The target is a transcriptional regulator from Pseudomonas, or possibly one domain of it. Its binding site lay mostly on helices, where small and hydrophobic side chains mixed with charged ones.

Target sequence: MSMAMTSQQQVEYLIGQVNALVGQIKLAKNSKGELGRIQAAEQLGHLRGYLTSLEHGGLILQQDGGRLHAALDRYAHFLKGHA

Starting nanobody: QVQLVESGGGLVQAGGSLRLSCAASGRINSRYVMGWFRQAPGKERDIVAAILLGNGKTYYADSVKGRFTISRDNAKNTVYLQMNSLKPEDTAVYYCNAENPLAESEEERNSWGQGTQVTVSS

Predicted structure:
């Protein structure tokens, strides 16, 4: 119990990880090339899974889930278009 | 709704130092990723450094590691770029950037300053 995250803590964790992904993507555009893009895409997939788990558990408000999906989709499209 | 104003650019001899400042007009909070980008004539705008306001983690382009330091002063709503050991290839217009990945409007999601010129003479 004391070691488990609350639903609010889980949502804040996910938001923080999205921000970290943005930092990684900014750097990957410049210097990491294809490996950096693959690593960012893998992390993005993990974050989508985390979000889906919160949604299935009823642990995240529908509006917040929608905003996070939109953000993850934008960065997914950016990564695919990054040449 | 974040407006960004850069300052501190100028002409400097190789080996010298400059400190750039980026003042934000609204409260910047833990949801923002702040950064400095630069663009030389005929080149794409490239990342220089970024800082996550949520935890202070920093990122640097390989070309500036060990010479440049990004930092923040939350009390003054300001992000800095300390540039040491400057080289002619650092010559560019430097832009401050604020990104809120979760903002719903495009304007709030990504904000850019007007840019400040840095010229490093040999």
């Amino acid at each position: 119990m004391s070691m488990a995250m609350t639903s609010q803590q889980q949502v804040e964790y996910l938001i923080g990880q999205v921000n970290a992904l943005v930092g990684q993507i900014k750097l990957a555009k410049n210097s990491k090339g294809e490996l950096g893009r693959i690593q960012a895409a893998e992390q993005l997939g993990h974050l989508r899974g985390y979000l889906t788990s919160l949604e299935h558990g009823g642990l995240i408000l529908q509006q917040d889930g929608g905003r996070l999906h939109a953000a993850l989709d934008r960065y997914a499209h950016f990564l695919k278009g990054h040449a | 709704q974040v407006q960004l104003v850069e300052s501190g650019g100028g002409l400097v001899q190789a080996g010298g130092s400059l400190r750039l400042s980026c003042a934000a007009s609204g409260r910047i909070n833990s949801r923002y990723v702040m950064g400095w980008f630069r663009q030389a004539p005929g080149k794409e705008r490239d990342i220089v450094a970024a800082i996550l306001l949520g935890n202070g983690k920093t990122y640097y382009a390989d070309s500036v590691k060990g010479r440049f330091t990004i930092s923040r002063d939350n009390a003054k709503n300001t992000v800095y770029l300390q540039m040491n050991s400057l080289k002619p290839e650092d010559t560019a217009v430097y832009y401050c950037n604020a990104e809120n990945p979760l903002a719903e409007s495009e304007e709030e999601r990504n904000s850019w300053g007007q840019g400040t010129q840095v010229t490093v003479s040999s």

Residues are numbered sequentially along each chain, without an antibody numbering scheme. All structures and outcomes here are computed predictions, untested by experiment. Each mutant was compared with the parent sequence, meaning the best design up to that point.

When L102R and R109L were applied, predicted binding weakened sharply. In the nanobody's CDR3, Leu102 had packed against target Ile15 and Leu68, while Arg109 lay against the similarly charged target Arg74. The mutant had no reliable bound structure, so removing that apparent repulsion was not enough to offset the cost of the changes.

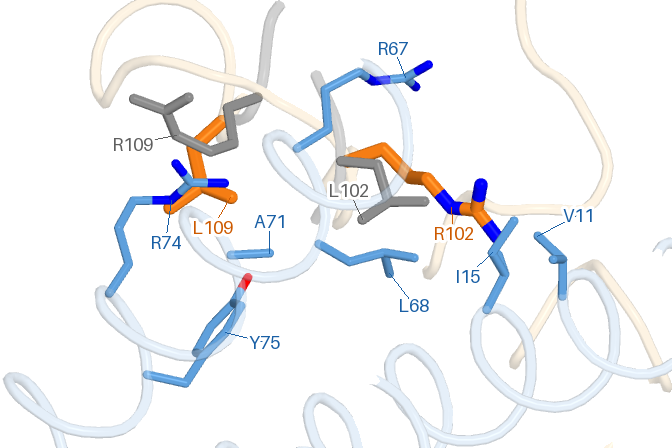
L102R and R109L are overlaid on the parent's pose near target Ile15, Leu68 and Arg74, with old side chains gray, new ones orange and target residues blue. In every panel, a dashed line is a polar contact in that particular model; the text goes by what most predictions agree on, which may be fewer bonds.

With V33I and Y59F, predicted binding improved. In CDR1, Ile33 kept valine's packing on target Asn19 and Val22 but lost Lys26. In CDR2, Phe59 added target Ala20 to tyrosine's contacts with Gly23 and Leu27, a nonpolar patch that may suit a ring without a hydroxyl. Nanobody Arg31 also gained a salt bridge to target Glu12, while nanobody Asn97 lost its hydrogen bond to Lys26. Both substitutions entered the parent sequence.

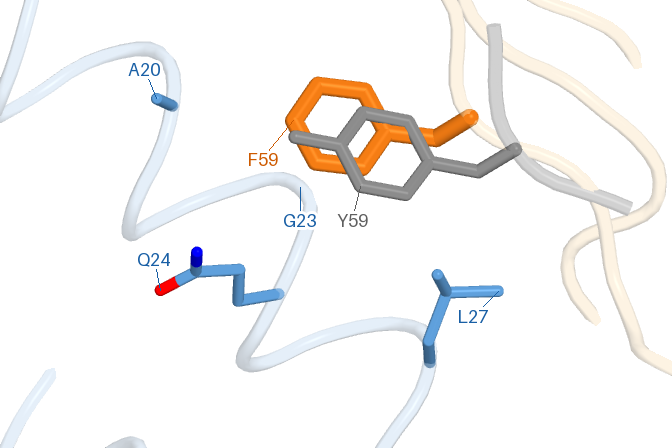
Y59F is shown with target Ala20, Gly23 and Leu27.

Adopting L52I and E99D left the target held far more weakly in the model, with no dependable pose. CDR2 Leu52 had rested on target Asn19 and Ala20, and CDR3 Glu99 had formed a salt bridge with target Lys26 and a hydrogen bond with Tyr75. Aspartate keeps the charge but may be too short to reach both partners.

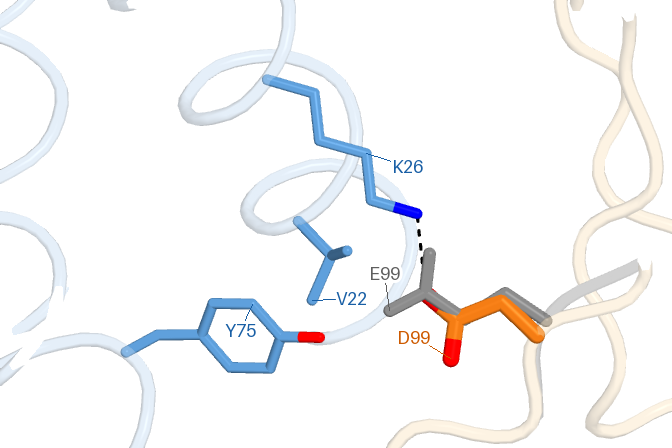
E99D is shown with target Val22, Lys26 and Tyr75.

It seemed that L52I and F59Y left predicted affinity much lower. The complex could not be modelled with confidence, although tyrosine had been accommodated in the starting design. Isoleucine may have fitted poorly against target Asn19 and Ala20, but it was never tried alone.

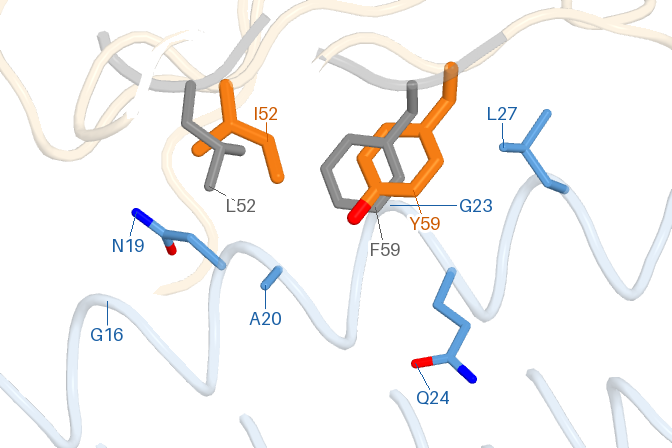
F59Y and L52I are shown with target Asn19, Ala20, Gly23 and Leu27.

The nanobody was next altered by F59Y and L102R, and its computed grip loosened greatly. No convincing pose emerged. Arginine again replaced the leucine that had covered target Ile15 and Leu68, and a positive charge on this hydrophobic patch, close to target Arg67, was a plausible liability.

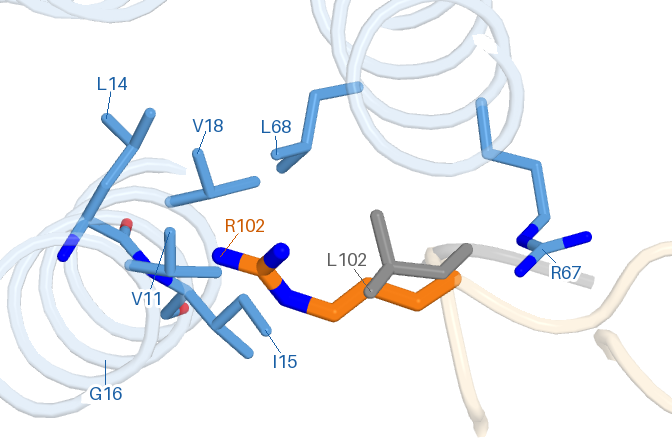
L102R is overlaid on the parent's pose beside target Ile15, Arg67 and Leu68.

At first pass, E99S and A103G appeared to hurt predicted binding severely, leaving the pose uncertain. Serine lacks the charge and reach with which Glu99 had engaged target Lys26 and Tyr75. CDR3 Ala103 had only grazed target Arg74, though glycine could also have made the loop more flexible.

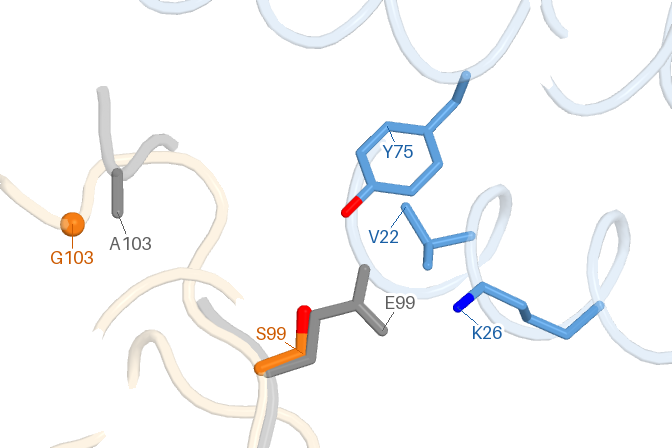
E99S and A103G are overlaid on the parent's pose, with target Lys26 and Tyr75.

When E99Q and R109Y were introduced, the computed interaction became far weaker, and no binding mode was trustworthy. Glutamine is about as long as glutamate but cannot form a salt bridge with target Lys26. That suggested the charge mattered, although placing tyrosine where arginine had met target Arg74 may have contributed.

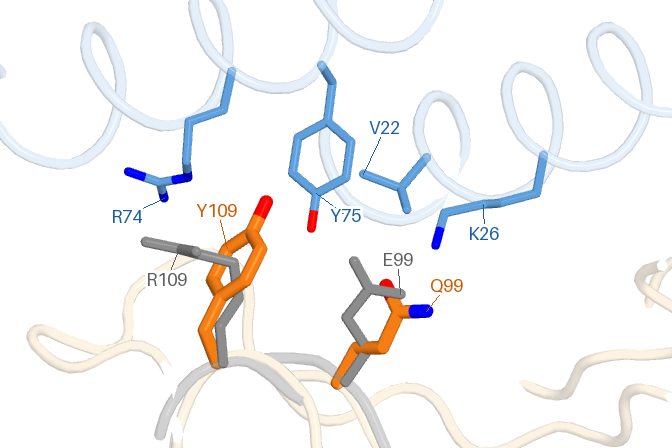
E99Q and R109Y are overlaid on the parent's pose near target Lys26, Arg74 and Tyr75.

With K57T and L102V, predicted binding held roughly steady. CDR2 Lys57 had only brushed target Ala20, and threonine made no consistent contact. Val102 kept target Ile15 but lost Leu68, and framework Ile47 no longer packed on target Asn30. A smaller hydrophobic residue thus seemed tolerable at 102, but the parent sequence was retained.

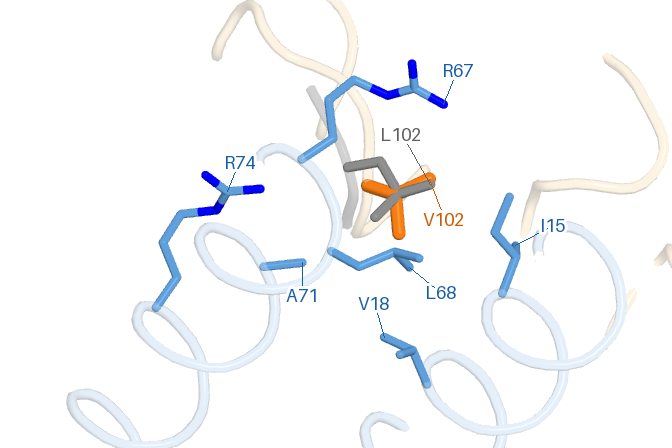
L102V is shown with target Ile15, Val18 and Leu68.

Adopting S30Y and F59Q left the modelled target held about as tightly, and the parent sequence stayed. In CDR1, Tyr30 packed on target Glu12 and Ile15, whereas serine had merely skimmed Asn19. Gln59 kept Gly23 and hydrogen-bonded to the Ala20 backbone but gave up Leu27. The nanobody also lost the Arg31 salt bridge, Ile47's packing on target Asn30 and Glu99's on Tyr75, so gains and losses may have cancelled.

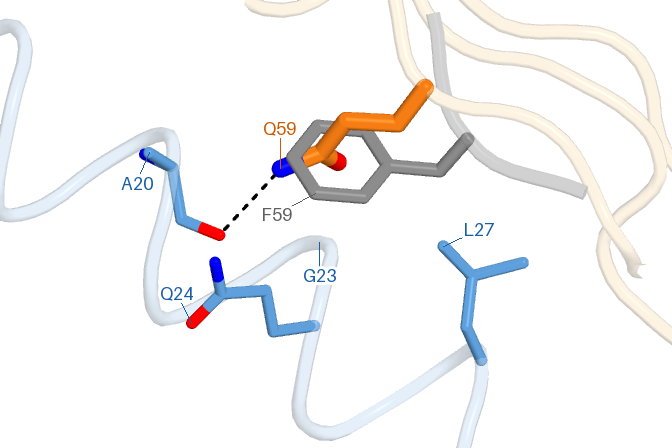
F59Q is shown with target Ala20, Gly23 and Leu27.

L52D and L102S appeared to leave computed affinity lower. Asp52 made only glancing contact with target Gly16 and Asn19, and Ser102 only brushed Ile15, Leu68 and their neighbours. Nanobody Glu99 also stopped packing on target Tyr75. Trading both leucines for short polar residues probably left hydrophobic surface poorly covered.

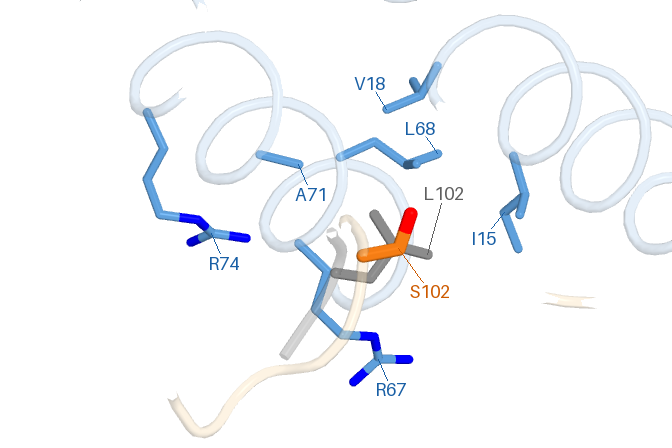
L102S is shown with target Ile15, Arg67 and Leu68.

The nanobody was then altered by R31K and R109A, which greatly loosened its predicted grip and left no credible pose. Arg31 had paired with target Glu12, packed on Ile15 and bonded to Asn19 through its backbone. Lysine could in principle do much of this, so losing the packing of nanobody Arg109 on target Arg74 was also a candidate cause.

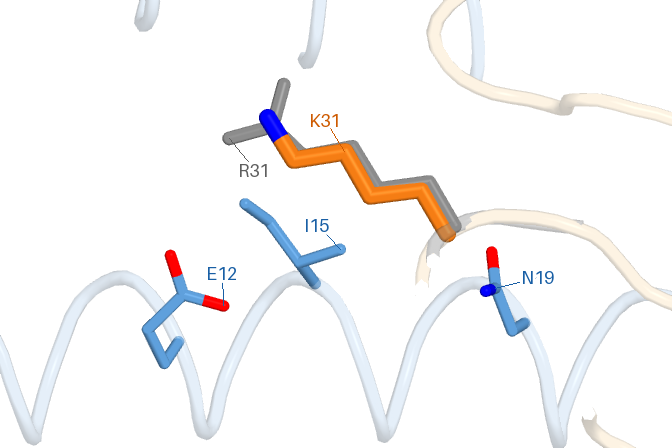
R31K is overlaid on the parent's pose beside target Glu12, Ile15 and Asn19.

On evaluation, S30T and L52F seemed very harmful to modelled binding, and the nanobody could not be placed reliably. Ser30 had contributed little direct contact. Phenylalanine may have been too bulky for the space Leu52 occupied against target Asn19 and Ala20.

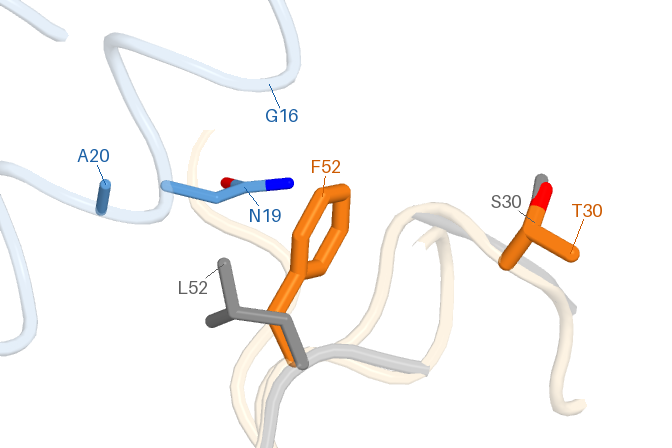
L52F and S30T are shown with target Gly16, Asn19 and Ala20.

When L52M and R109K were applied, predicted binding fell steeply, with no well-defined complex. Both substitutions were conservative, keeping hydrophobicity beside target Ala20 and positive charge beside Arg74. The parent's contacts offered no clear explanation.

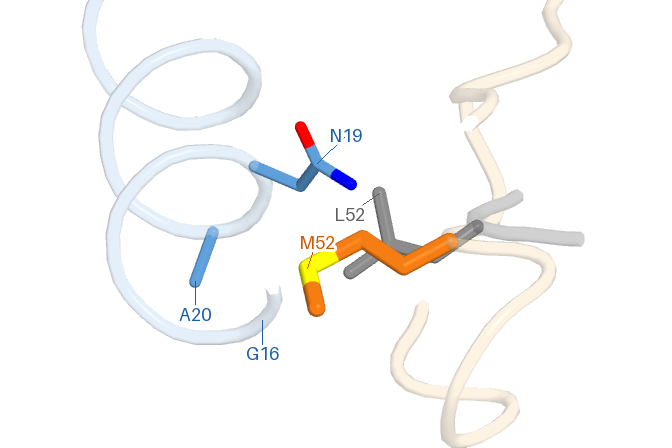
L52M is shown with target Gly16, Asn19 and Ala20.

With R31H and L52V, computed binding improved. His31 replaced the salt bridge to target Glu12 with a hydrogen bond, keeping the Ile15 packing and the backbone bond to Asn19. Val52 still packed on Asn19 and Ala20. Elsewhere, nanobody Ile33 gained a backbone hydrogen bond to target Asn19, framework Phe37 packed on Lys26, and Lys57 packed on Ala20. The smaller side chains may have let the nanobody settle closer, and both were carried into the parent sequence.

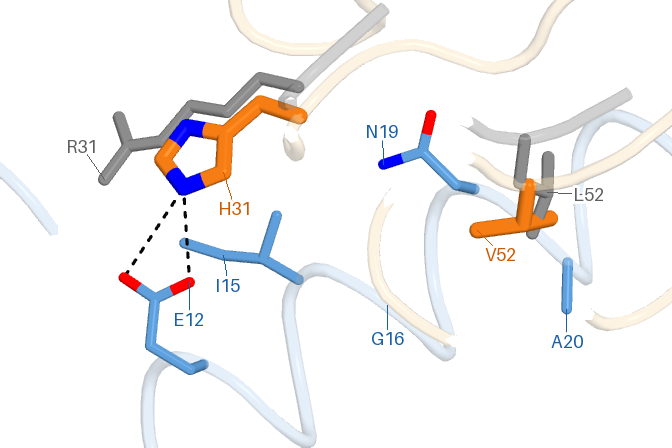
R31H and L52V are shown with target Glu12, Ile15, Asn19 and Ala20.

Adopting H31N and P101F was predicted to leave the target far more weakly held, and the pose became unreliable. CDR3 Pro101 had nestled among target Val18, Asn19, Val22 and Tyr75, with a backbone hydrogen bond to Arg74. Phenylalanine probably crowded that space, while asparagine may have reached Glu12 and Ile15 less well than histidine.

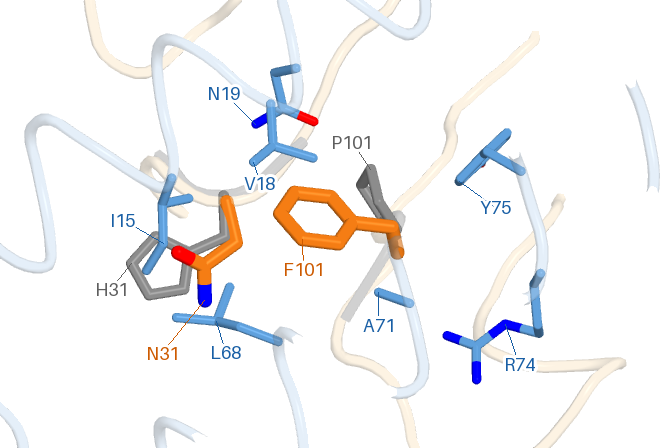
P101F and H31N are shown with target Ile15, Val18, Asn19 and Tyr75.

It seemed that V52H and E99I left modelled affinity much lower, without a dependable bound structure. Histidine put a larger, polar ring where valine had fitted against target Asn19 and Ala20. Isoleucine could supply neither the salt bridge to Lys26 nor the hydrogen bond to Tyr75.

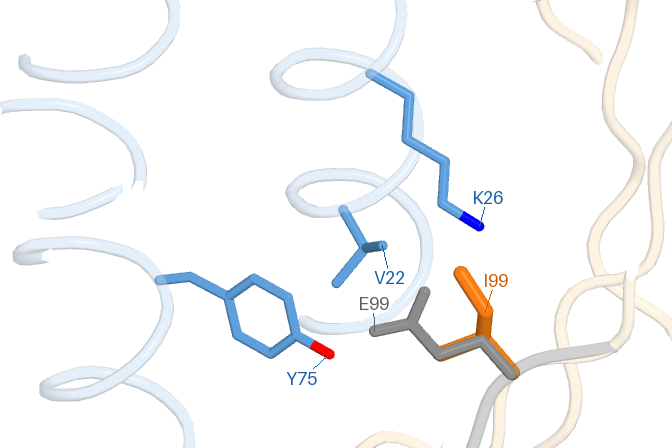
E99I is overlaid on the parent's pose beside target Val22, Lys26 and Tyr75.

The substitutions I33V and E99R greatly loosened the nanobody's predicted grip, and no pose was convincing. Valine had already packed on target Asn19 and Val22 in the starting design. The likelier cause was the charge reversal at 99, which would set arginine against target Lys26.

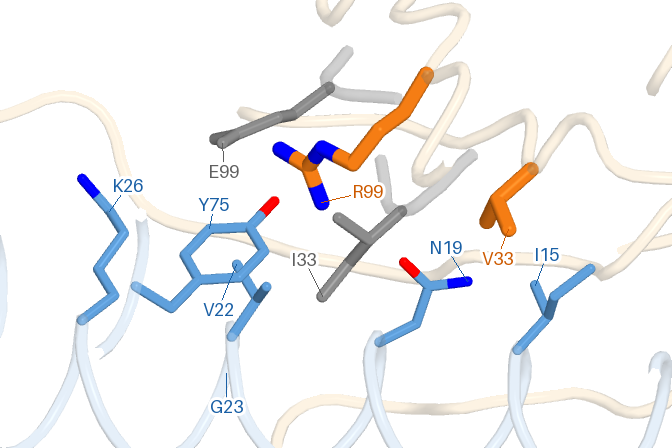
E99R and I33V are shown with target Asn19, Val22, Lys26 and Tyr75.

On assessment, V52T and P101V appeared to hurt computed binding. Thr52, similar to valine in shape but polar, kept target Asn19 and lost Ala20. Val101 preserved proline's contacts except for Tyr75. Nanobody His31 also lost its hydrogen bond to Glu12, and Ile33 its packing on Asn19, suggesting that small changes in fit had spread to CDR1.

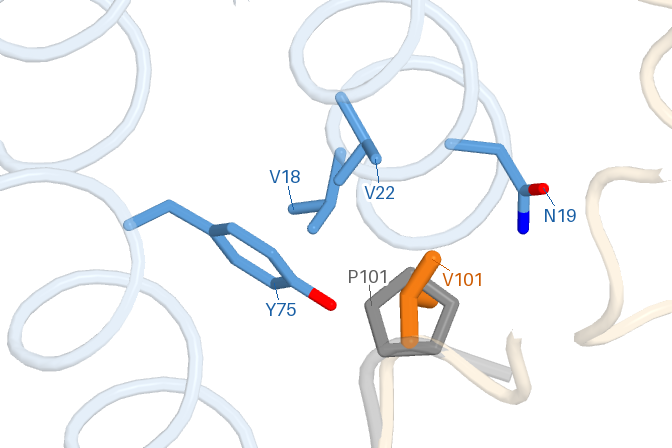
P101V is shown with target Val18, Asn19, Val22 and Tyr75.

When L102A and R109K were applied, predicted binding weakened drastically, leaving no reliable pose. Alanine was probably too small to replace leucine against target Ile15, Arg67 and Leu68. Lysine may also have packed on target Arg74 less well than arginine's flat guanidinium group.

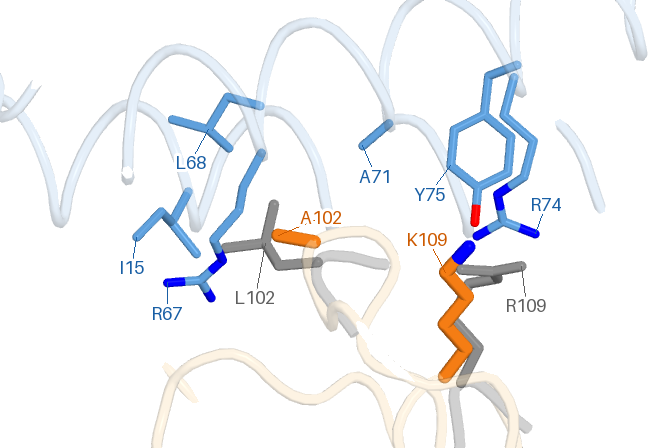
L102A and R109K are overlaid on the parent's pose near target Ile15, Leu68 and Arg74.

The best design overall combined R31H, V33I, L52V and Y59F. It had a confidently modelled interface and was predicted to bind far better than the starting nanobody.

Final sequence: QVQLVESGGGLVQAGGSLRLSCAASGRINSHYIMGWFRQAPGKERDIVAAIVLGNGKTFYADSVKGRFTISRDNAKNTVYLQMNSLKPEDTAVYYCNAENPLAESEEERNSWGQGTQVTVSS

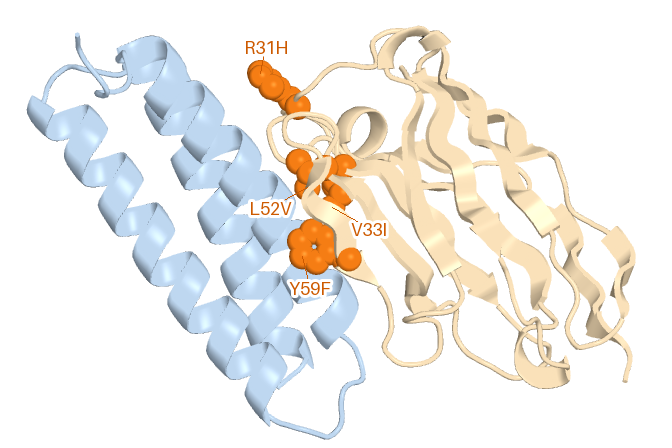
The final complex is shown with the target pale blue, the nanobody pale orange and the side chains that differ from the start as orange spheres.

Because substitutions always came in pairs, preferences at single positions remain inferences. In CDR3, the predictions favored Glu99 to engage target Lys26 and Tyr75, a compact Pro101 against Val18 and Val22, and a medium-sized hydrophobic residue at 102, leucine or possibly valine, over Ile15. They also favored keeping Arg109 despite the like charge of target Arg74, since every mutant that replaced it fared far worse.

In the other loops, the predictions favored His31 toward target Glu12, Ile33 on Asn19 and Val22, a small nonpolar Val52 on Ala20, and Phe59 across Gly23 and Leu27. Nanobody Phe37, Ile47 and Asn97 completed the interface around target Lys26, while positions 30 and 57 seemed more permissive. The models argued against replacing Glu99, placing bulky or polar residues at 52, enlarging Pro101, or making 102 charged or very small.